Designing a minibinder for a GPP34 family phosphoprotein

The surface this binder covers is mainly a loop and the helical stretch that follows it, near the N terminus of a GPP34 family phosphoprotein from Tetragenococcus koreensis. All structures and binding outcomes here are computed predictions, not laboratory observations.

Target sequence: MLLTEKLQLLSINPQTNKPYVRTISYFPAVLSGALLGDLLVNQYVQLNGKKVVVINQQTDKSLLKDILVAMSEQEKTIKFWMQNLQKRSKDIEATIKHTFVQSGILTTKTSLFNKEKYELNEKKRTDYVLKIKAEIKFSLSKLEREEQLQPEEQEQLLLLGLIDSAKLLPILFPNNNEIKEAKKQIKKLKSSSLINKEIQSAINTIDTLNSSAGAFMMR

Starting binder, 67 residues: MEKIKEITENEADLLYAEHDDQIKEAFDNLKSSSDDSDVLAFEFELDGQRYIVYFDKDDDVKLKIIQ

On the binder's first helix, E9 forms a salt bridge with target R22, D13 hydrogen bonds to target N13 and the V21 backbone, and Y16 lies across target P19, V21 and I24. On its second helix, D20 pairs with target K18, while K24 and F27 meet target I24. Its fourth strand approaches target R22 and Y26. Each variant is built on, and compared with, the working design, meaning the best sequence so far.

What happens when I23V, F27Y, S32R and D35R are made together in the binder's second helix?

Prediction: The calculation favors this variant, which becomes the working design. Y27 keeps the aromatic contact with target V21 and I24, and position 35 moves from target F216 to A213. V23 only grazes the target, and R32 has no steady partner. As the binder shifts, its D28 gains a hydrogen bond to target S25, and its K31 meets target S25 and Y26. No single swap can be credited.

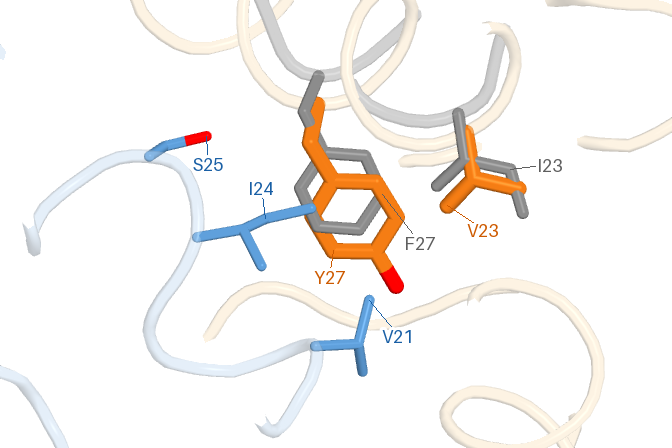
F27Y and I23V beside target V21, I24 and S25, with old side chains gray, new ones orange and target residues blue. In every panel, a dashed line is a polar contact in that particular model; the text goes by what most predictions agree on, which may be fewer bonds.

What does S37F do, further along that helix?

Prediction: The model sees about the same prospect of binding, and S37 stays. Neither serine nor the much larger phenylalanine makes a lasting contact with the target.

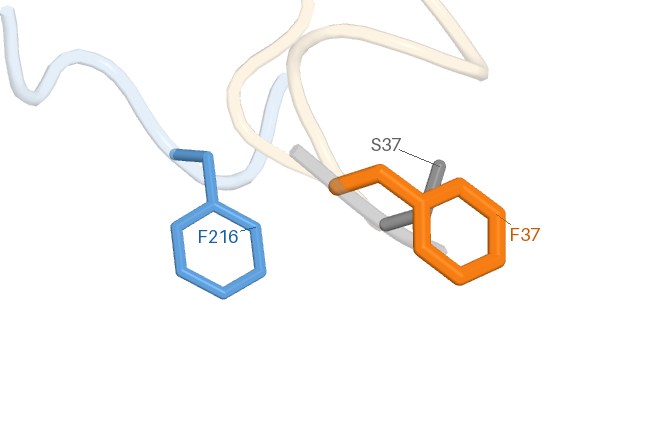
S37F, shown with target F216.

How does the binder fare with Y16W and R35V in its helices, plus F55L and D59E in its strands?

Prediction: The set is strongly disfavored by the calculation and is dropped. The binder sits differently, with W16 still on target V21 and I24 but off P19, and V35 no longer reaching target A213. L55 meets target R22, and E59 forms salt bridges with target R22 and K167. New charge pairs evidently do not guarantee a better interface.

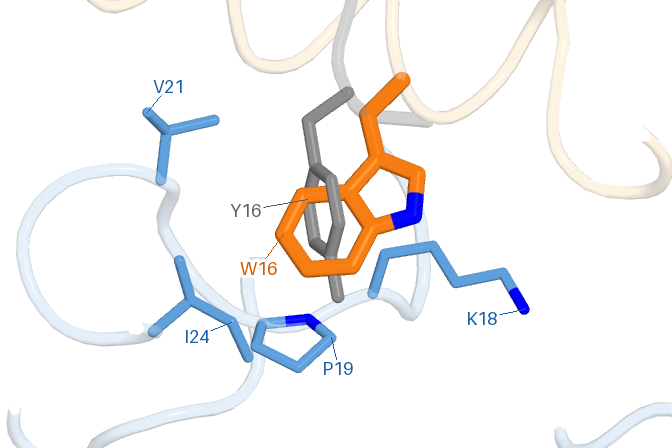
Y16W among target K18, P19, V21 and I24.

What follows from K31H in the second helix?

Prediction: By the model, this variant is more likely to bind, and it becomes the working design. Lysine touches target S25, Y26 and A213 and hydrogen bonds to the S25 backbone. Histidine keeps just the packing against S25 and Y26, and the binder shifts. A compact ring may fit here better than a long, flexible, charged chain, though the contacts alone do not explain the gain.

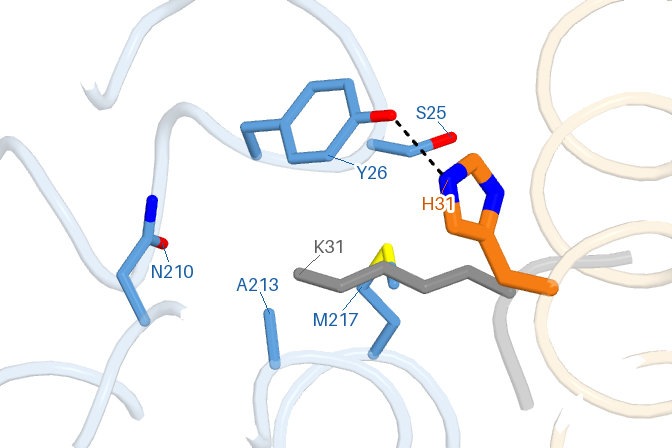
K31H with target S25, Y26, N210, A213 and M217.

How does R35Y, a turn further on, compare?

Prediction: Binding becomes far less likely in the model, so R35 stays. In the working design, arginine hydrogen bonds to the backbone of target G214 and rests against M218, whereas tyrosine finds no steady partner. The binder also shifts, losing the bond from its D13 to target N13 and the contact from its K24 to target I24. The cost may reflect this wider disturbance.

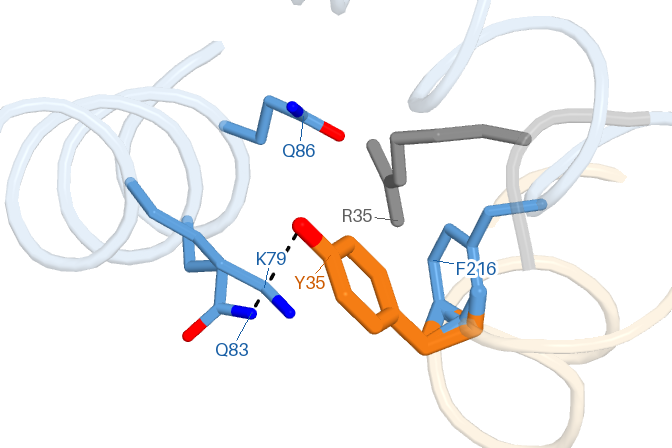
R35Y with target K79, Q83, Q86 and F216, the old binder overlaid on the new pose.

What about N10H and D13T in the first helix, with D28Y and R35L in the second?

Prediction: The calculation strongly disfavors the combination, and none of it is kept. The model cannot place this binder reliably, so its contacts are unknown. The swaps replace the side chains that hydrogen bond to target N13, V21, S25 and G214, a plausible but unproven cause.

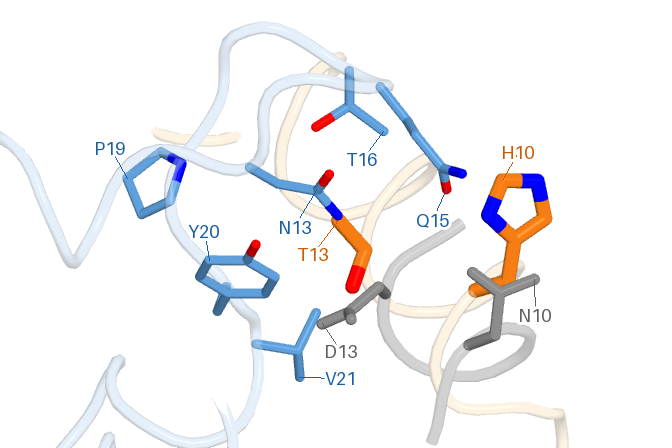
D13T and N10H near target N13, Q15, Y20 and V21.

What is the effect of reversing a charge in the second helix with D28K?

Prediction: This variant is far less likely to bind, by the model, and D28 is retained. Aspartate hydrogen bonds to target S25, while lysine holds on to nothing. In the shifted binder, D13, K24 and Y27 lose their contacts with target N13, I24 and V21, respectively. This suggests that D28 helps position both helices.

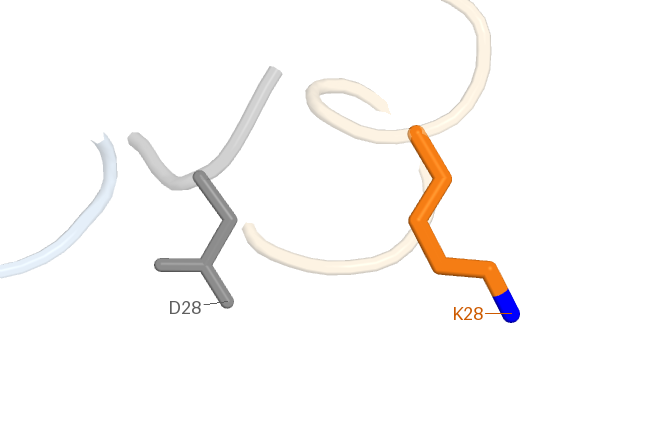
D28K, with the old binder overlaid on the new pose and no target residue near enough to draw.

What about removing a charge from a binder loop with D58N?

Prediction: The calculation has no real preference, so D58 remains. Neither side chain engages the target steadily, which probably explains the indifference.

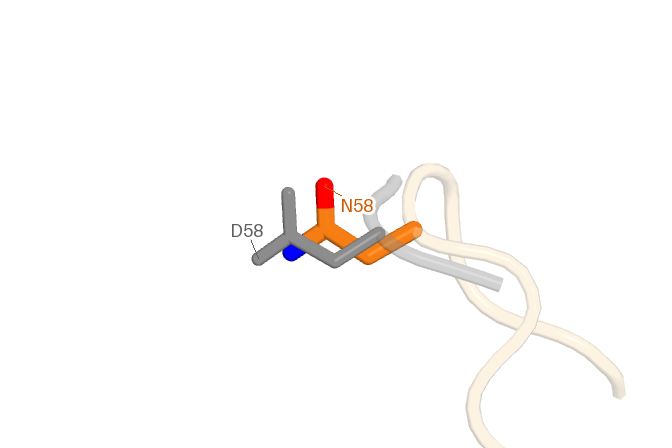
D58N, with no target residue near enough to draw.

How does a small polar side chain do in the second helix, as in D28T?

Prediction: The swap is disfavored by the calculation and set aside. Threonine gives up the hydrogen bond to target S25 and merely brushes M218. Binder H31 picks up a bond to target S25, but that apparently does not replace what the carboxylate provides.

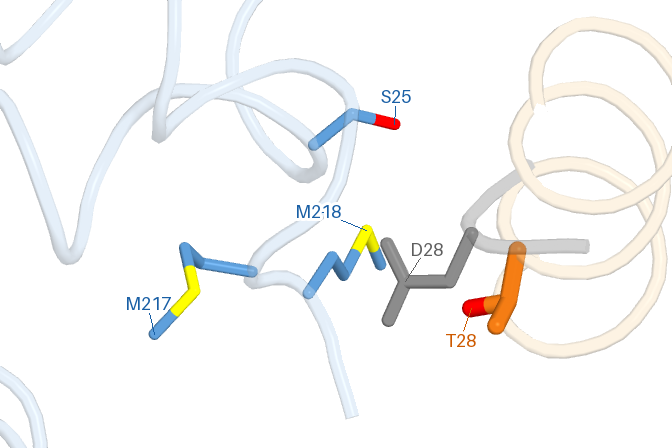
D28T beside target S25, M217 and M218.

What happens when D13E lengthens an acid in the first helix?

Prediction: The model makes binding less likely, and D13 stays. Glutamate keeps the hydrogen bonds to target N13 and the V21 backbone, still lies against Y20, and adds packing with V21. These contacts do not explain the decline. Perhaps the longer, more flexible chain costs more to hold in place.

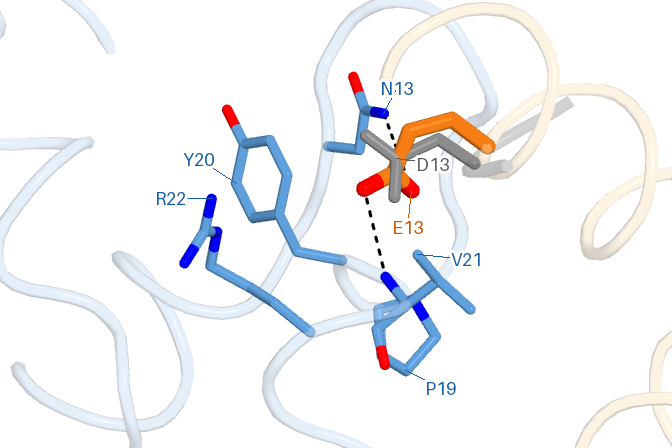
D13E among target N13, P19, Y20, V21 and R22.

What if D13E is joined by D28S, H31F and R32T in the second helix?

Prediction: Strongly disfavored by the calculation, this set is discarded. No dependable placement emerges, so new contacts cannot be read. Swaps at binder positions 13 and 28 are already costly alone, but the shares of H31F and R32T cannot be separated.

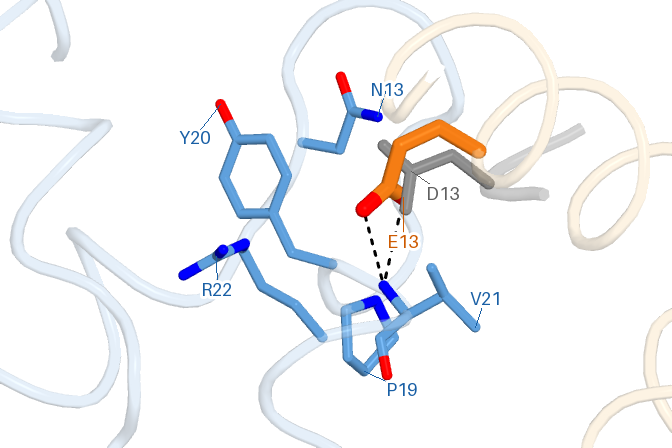
The D13E swap of this variant, with target N13, P19, Y20, V21 and R22.

How do Y27H, R32S and R35L in the second helix fare with F55W in the third strand?

Prediction: By the model, binding is much less likely, and the working design stands. H27 stays on target I24 and bonds to S25 but leaves V21, while L35 loses the hold on target G214 and M218. W55 gains contacts with target R22, I24 and Y26. Meanwhile the binder shifts, and its D28 and H31 lose their contacts with target S25. The losses along the helix seem to outweigh the gains.

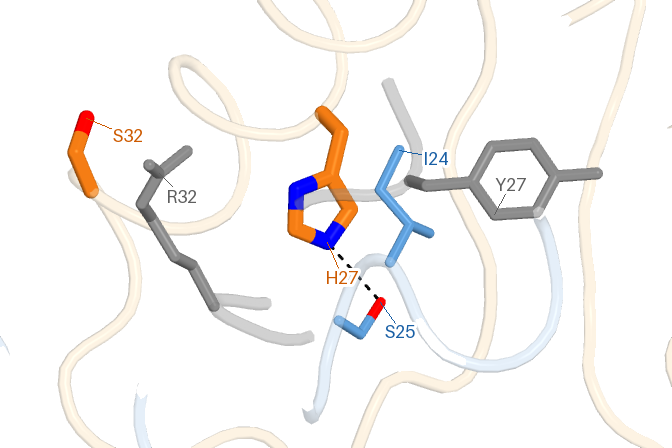
Y27H and R32S with target I24 and S25, the old binder overlaid on the new pose.

What comes of Y16G, Y27E and R32K in the helices, with V61T in the fourth strand?

Prediction: The calculation heavily disfavors this variant, so it is not carried forward. Both tyrosine rings over target V21 and I24 are gone. G16 scarcely reaches target V21, and E27, though still against target I24, brings a negative charge close to target E93. The binder shifts and its D28 loses target S25. Lost nonpolar packing and charge repulsion are likely contributors, though neither is isolated.

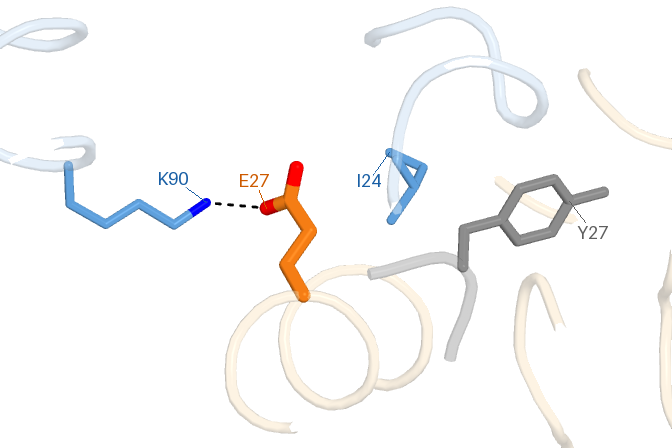
Y27E with target I24 and K90, the old binder overlaid on the new pose.

What does V61Y do on the fourth strand?

Prediction: It leaves the binder less likely to bind, by the model, and V61 is kept. Valine only skims target Y26, whereas tyrosine lies against R22 and Y26 and hydrogen bonds to S25. Binder D60 also gains a salt bridge with target R22. The added contacts do not account for the result, though the accompanying shift of the binder might.

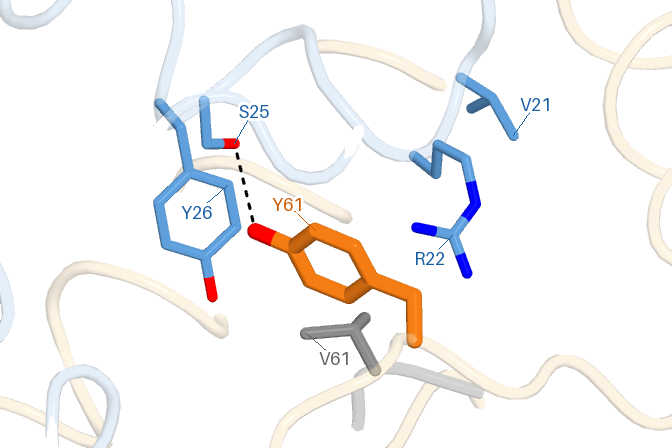
V61Y beside target V21, R22, S25 and Y26.

What about D13V, Y16M and A17Q in the first helix, with H31T in the second?

Prediction: Modelled binding is far less likely, and all four swaps are dropped. The binder's position is too uncertain to describe. Each replaced residue has an interface role, including A17, which sits against target T16 and bonds through its backbone to target K18. Valine also cannot make the side-chain hydrogen bonds of binder D13, but the blame cannot be divided.

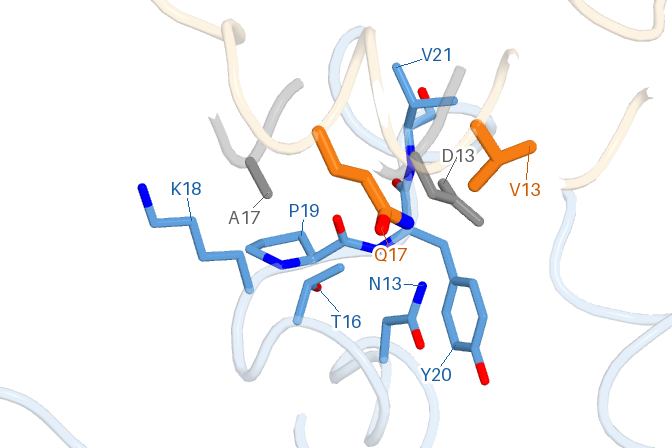
D13V and A17Q with target N13, T16, K18, Y20 and V21, the variant overlaid on the earlier design's pose.

How does A12K in the first helix compare?

Prediction: The calculation disfavors it, so A12 remains. Both residues make only glancing contact with target V21. Further away, the hydrogen bond to target S25 passes from binder D28 to H31, as it does with D28T. That exchange may matter, but the local contacts offer no explanation.

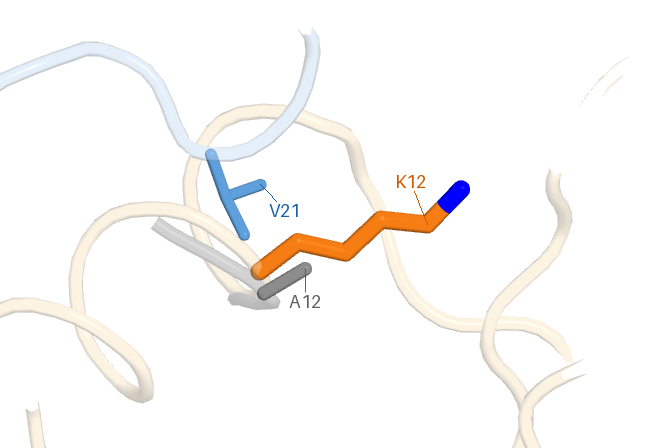
A12K next to target V21.

What results from E9D and Y16F in the first helix, with R35A and D36R in the second?

Prediction: The variant is about as likely to bind, by the model, and the working design is unchanged. D9 preserves the salt bridge with target R22. F16 still covers target P19, V21 and I24, suggesting that the ring matters more than the hydroxyl. A35 touches target G214 without arginine's hydrogen bond, and R36 just reaches target R219. In this combination, at least, binder R35 is dispensable.

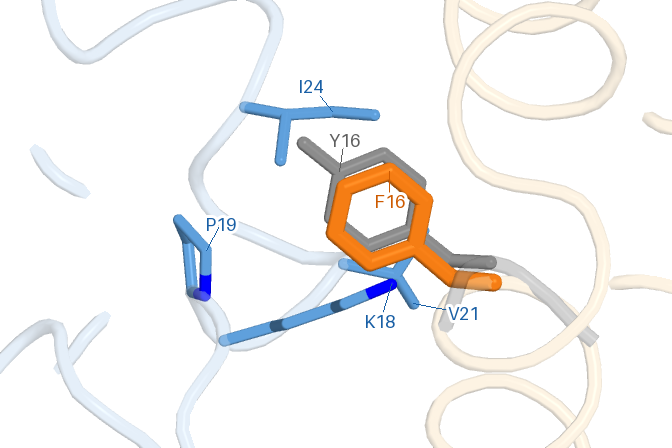
Y16F among target K18, P19, V21 and I24.

What does N10H do by itself in the first helix?

Prediction: It is neither favored nor disfavored by the calculation, and N10 stays. Histidine turns a faint contact with target Q15 into a hydrogen bond as the binder shifts. A bond at the rim may gain little because water can serve the same groups.

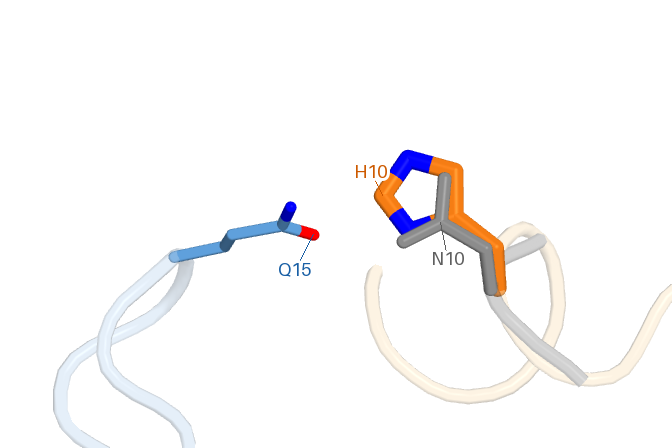
N10H beside target Q15.

The best design overall carries I23V, F27Y, K31H, S32R and D35R, all in the second helix. The calculation strongly favors it over the start, and its interface is predicted with confidence.

Final sequence: MEKIKEITENEADLLYAEHDDQVKEAYDNLHRSSRDSDVLAFEFELDGQRYIVYFDKDDDVKLKIIQ

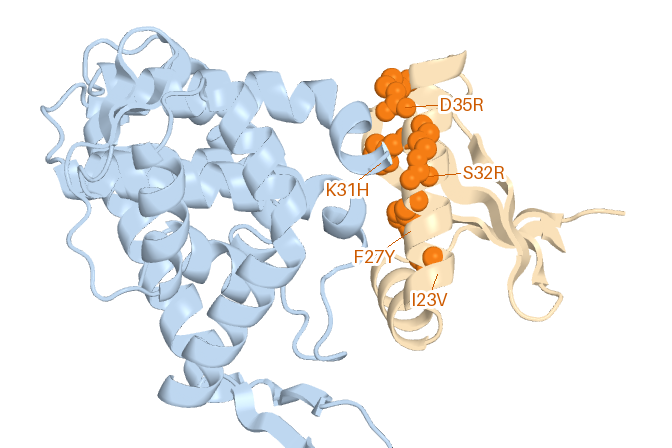
The whole final complex, with the target pale blue, the binder pale orange and side chains that differ from the start as orange spheres.

For this target, the predictions favor aromatic rings at binder positions 16 and 27, over the nonpolar patch of target P19, V21 and I24, flanked by short acids. Binder D13 bonds to target N13 and the V21 backbone, and binder D28 bonds to target S25. Histidine is preferred to lysine at position 31, against target S25 and Y26. Arginine at 35 reaches target G214 and M218, although alanine is tolerated in one combination. Acids at 9 and 20 pair with target R22 and K18, and binder A17 and K24 add packing, but none of these four is tested alone.

The predictions argue against lengthening D13, replacing D28, putting tyrosine at 35 or 61, or putting lysine at 12. Extra contacts from the binder's strands bring no computed gain in these variants. What the model favors is a binder with both helices seated and both aspartates bonded to the target.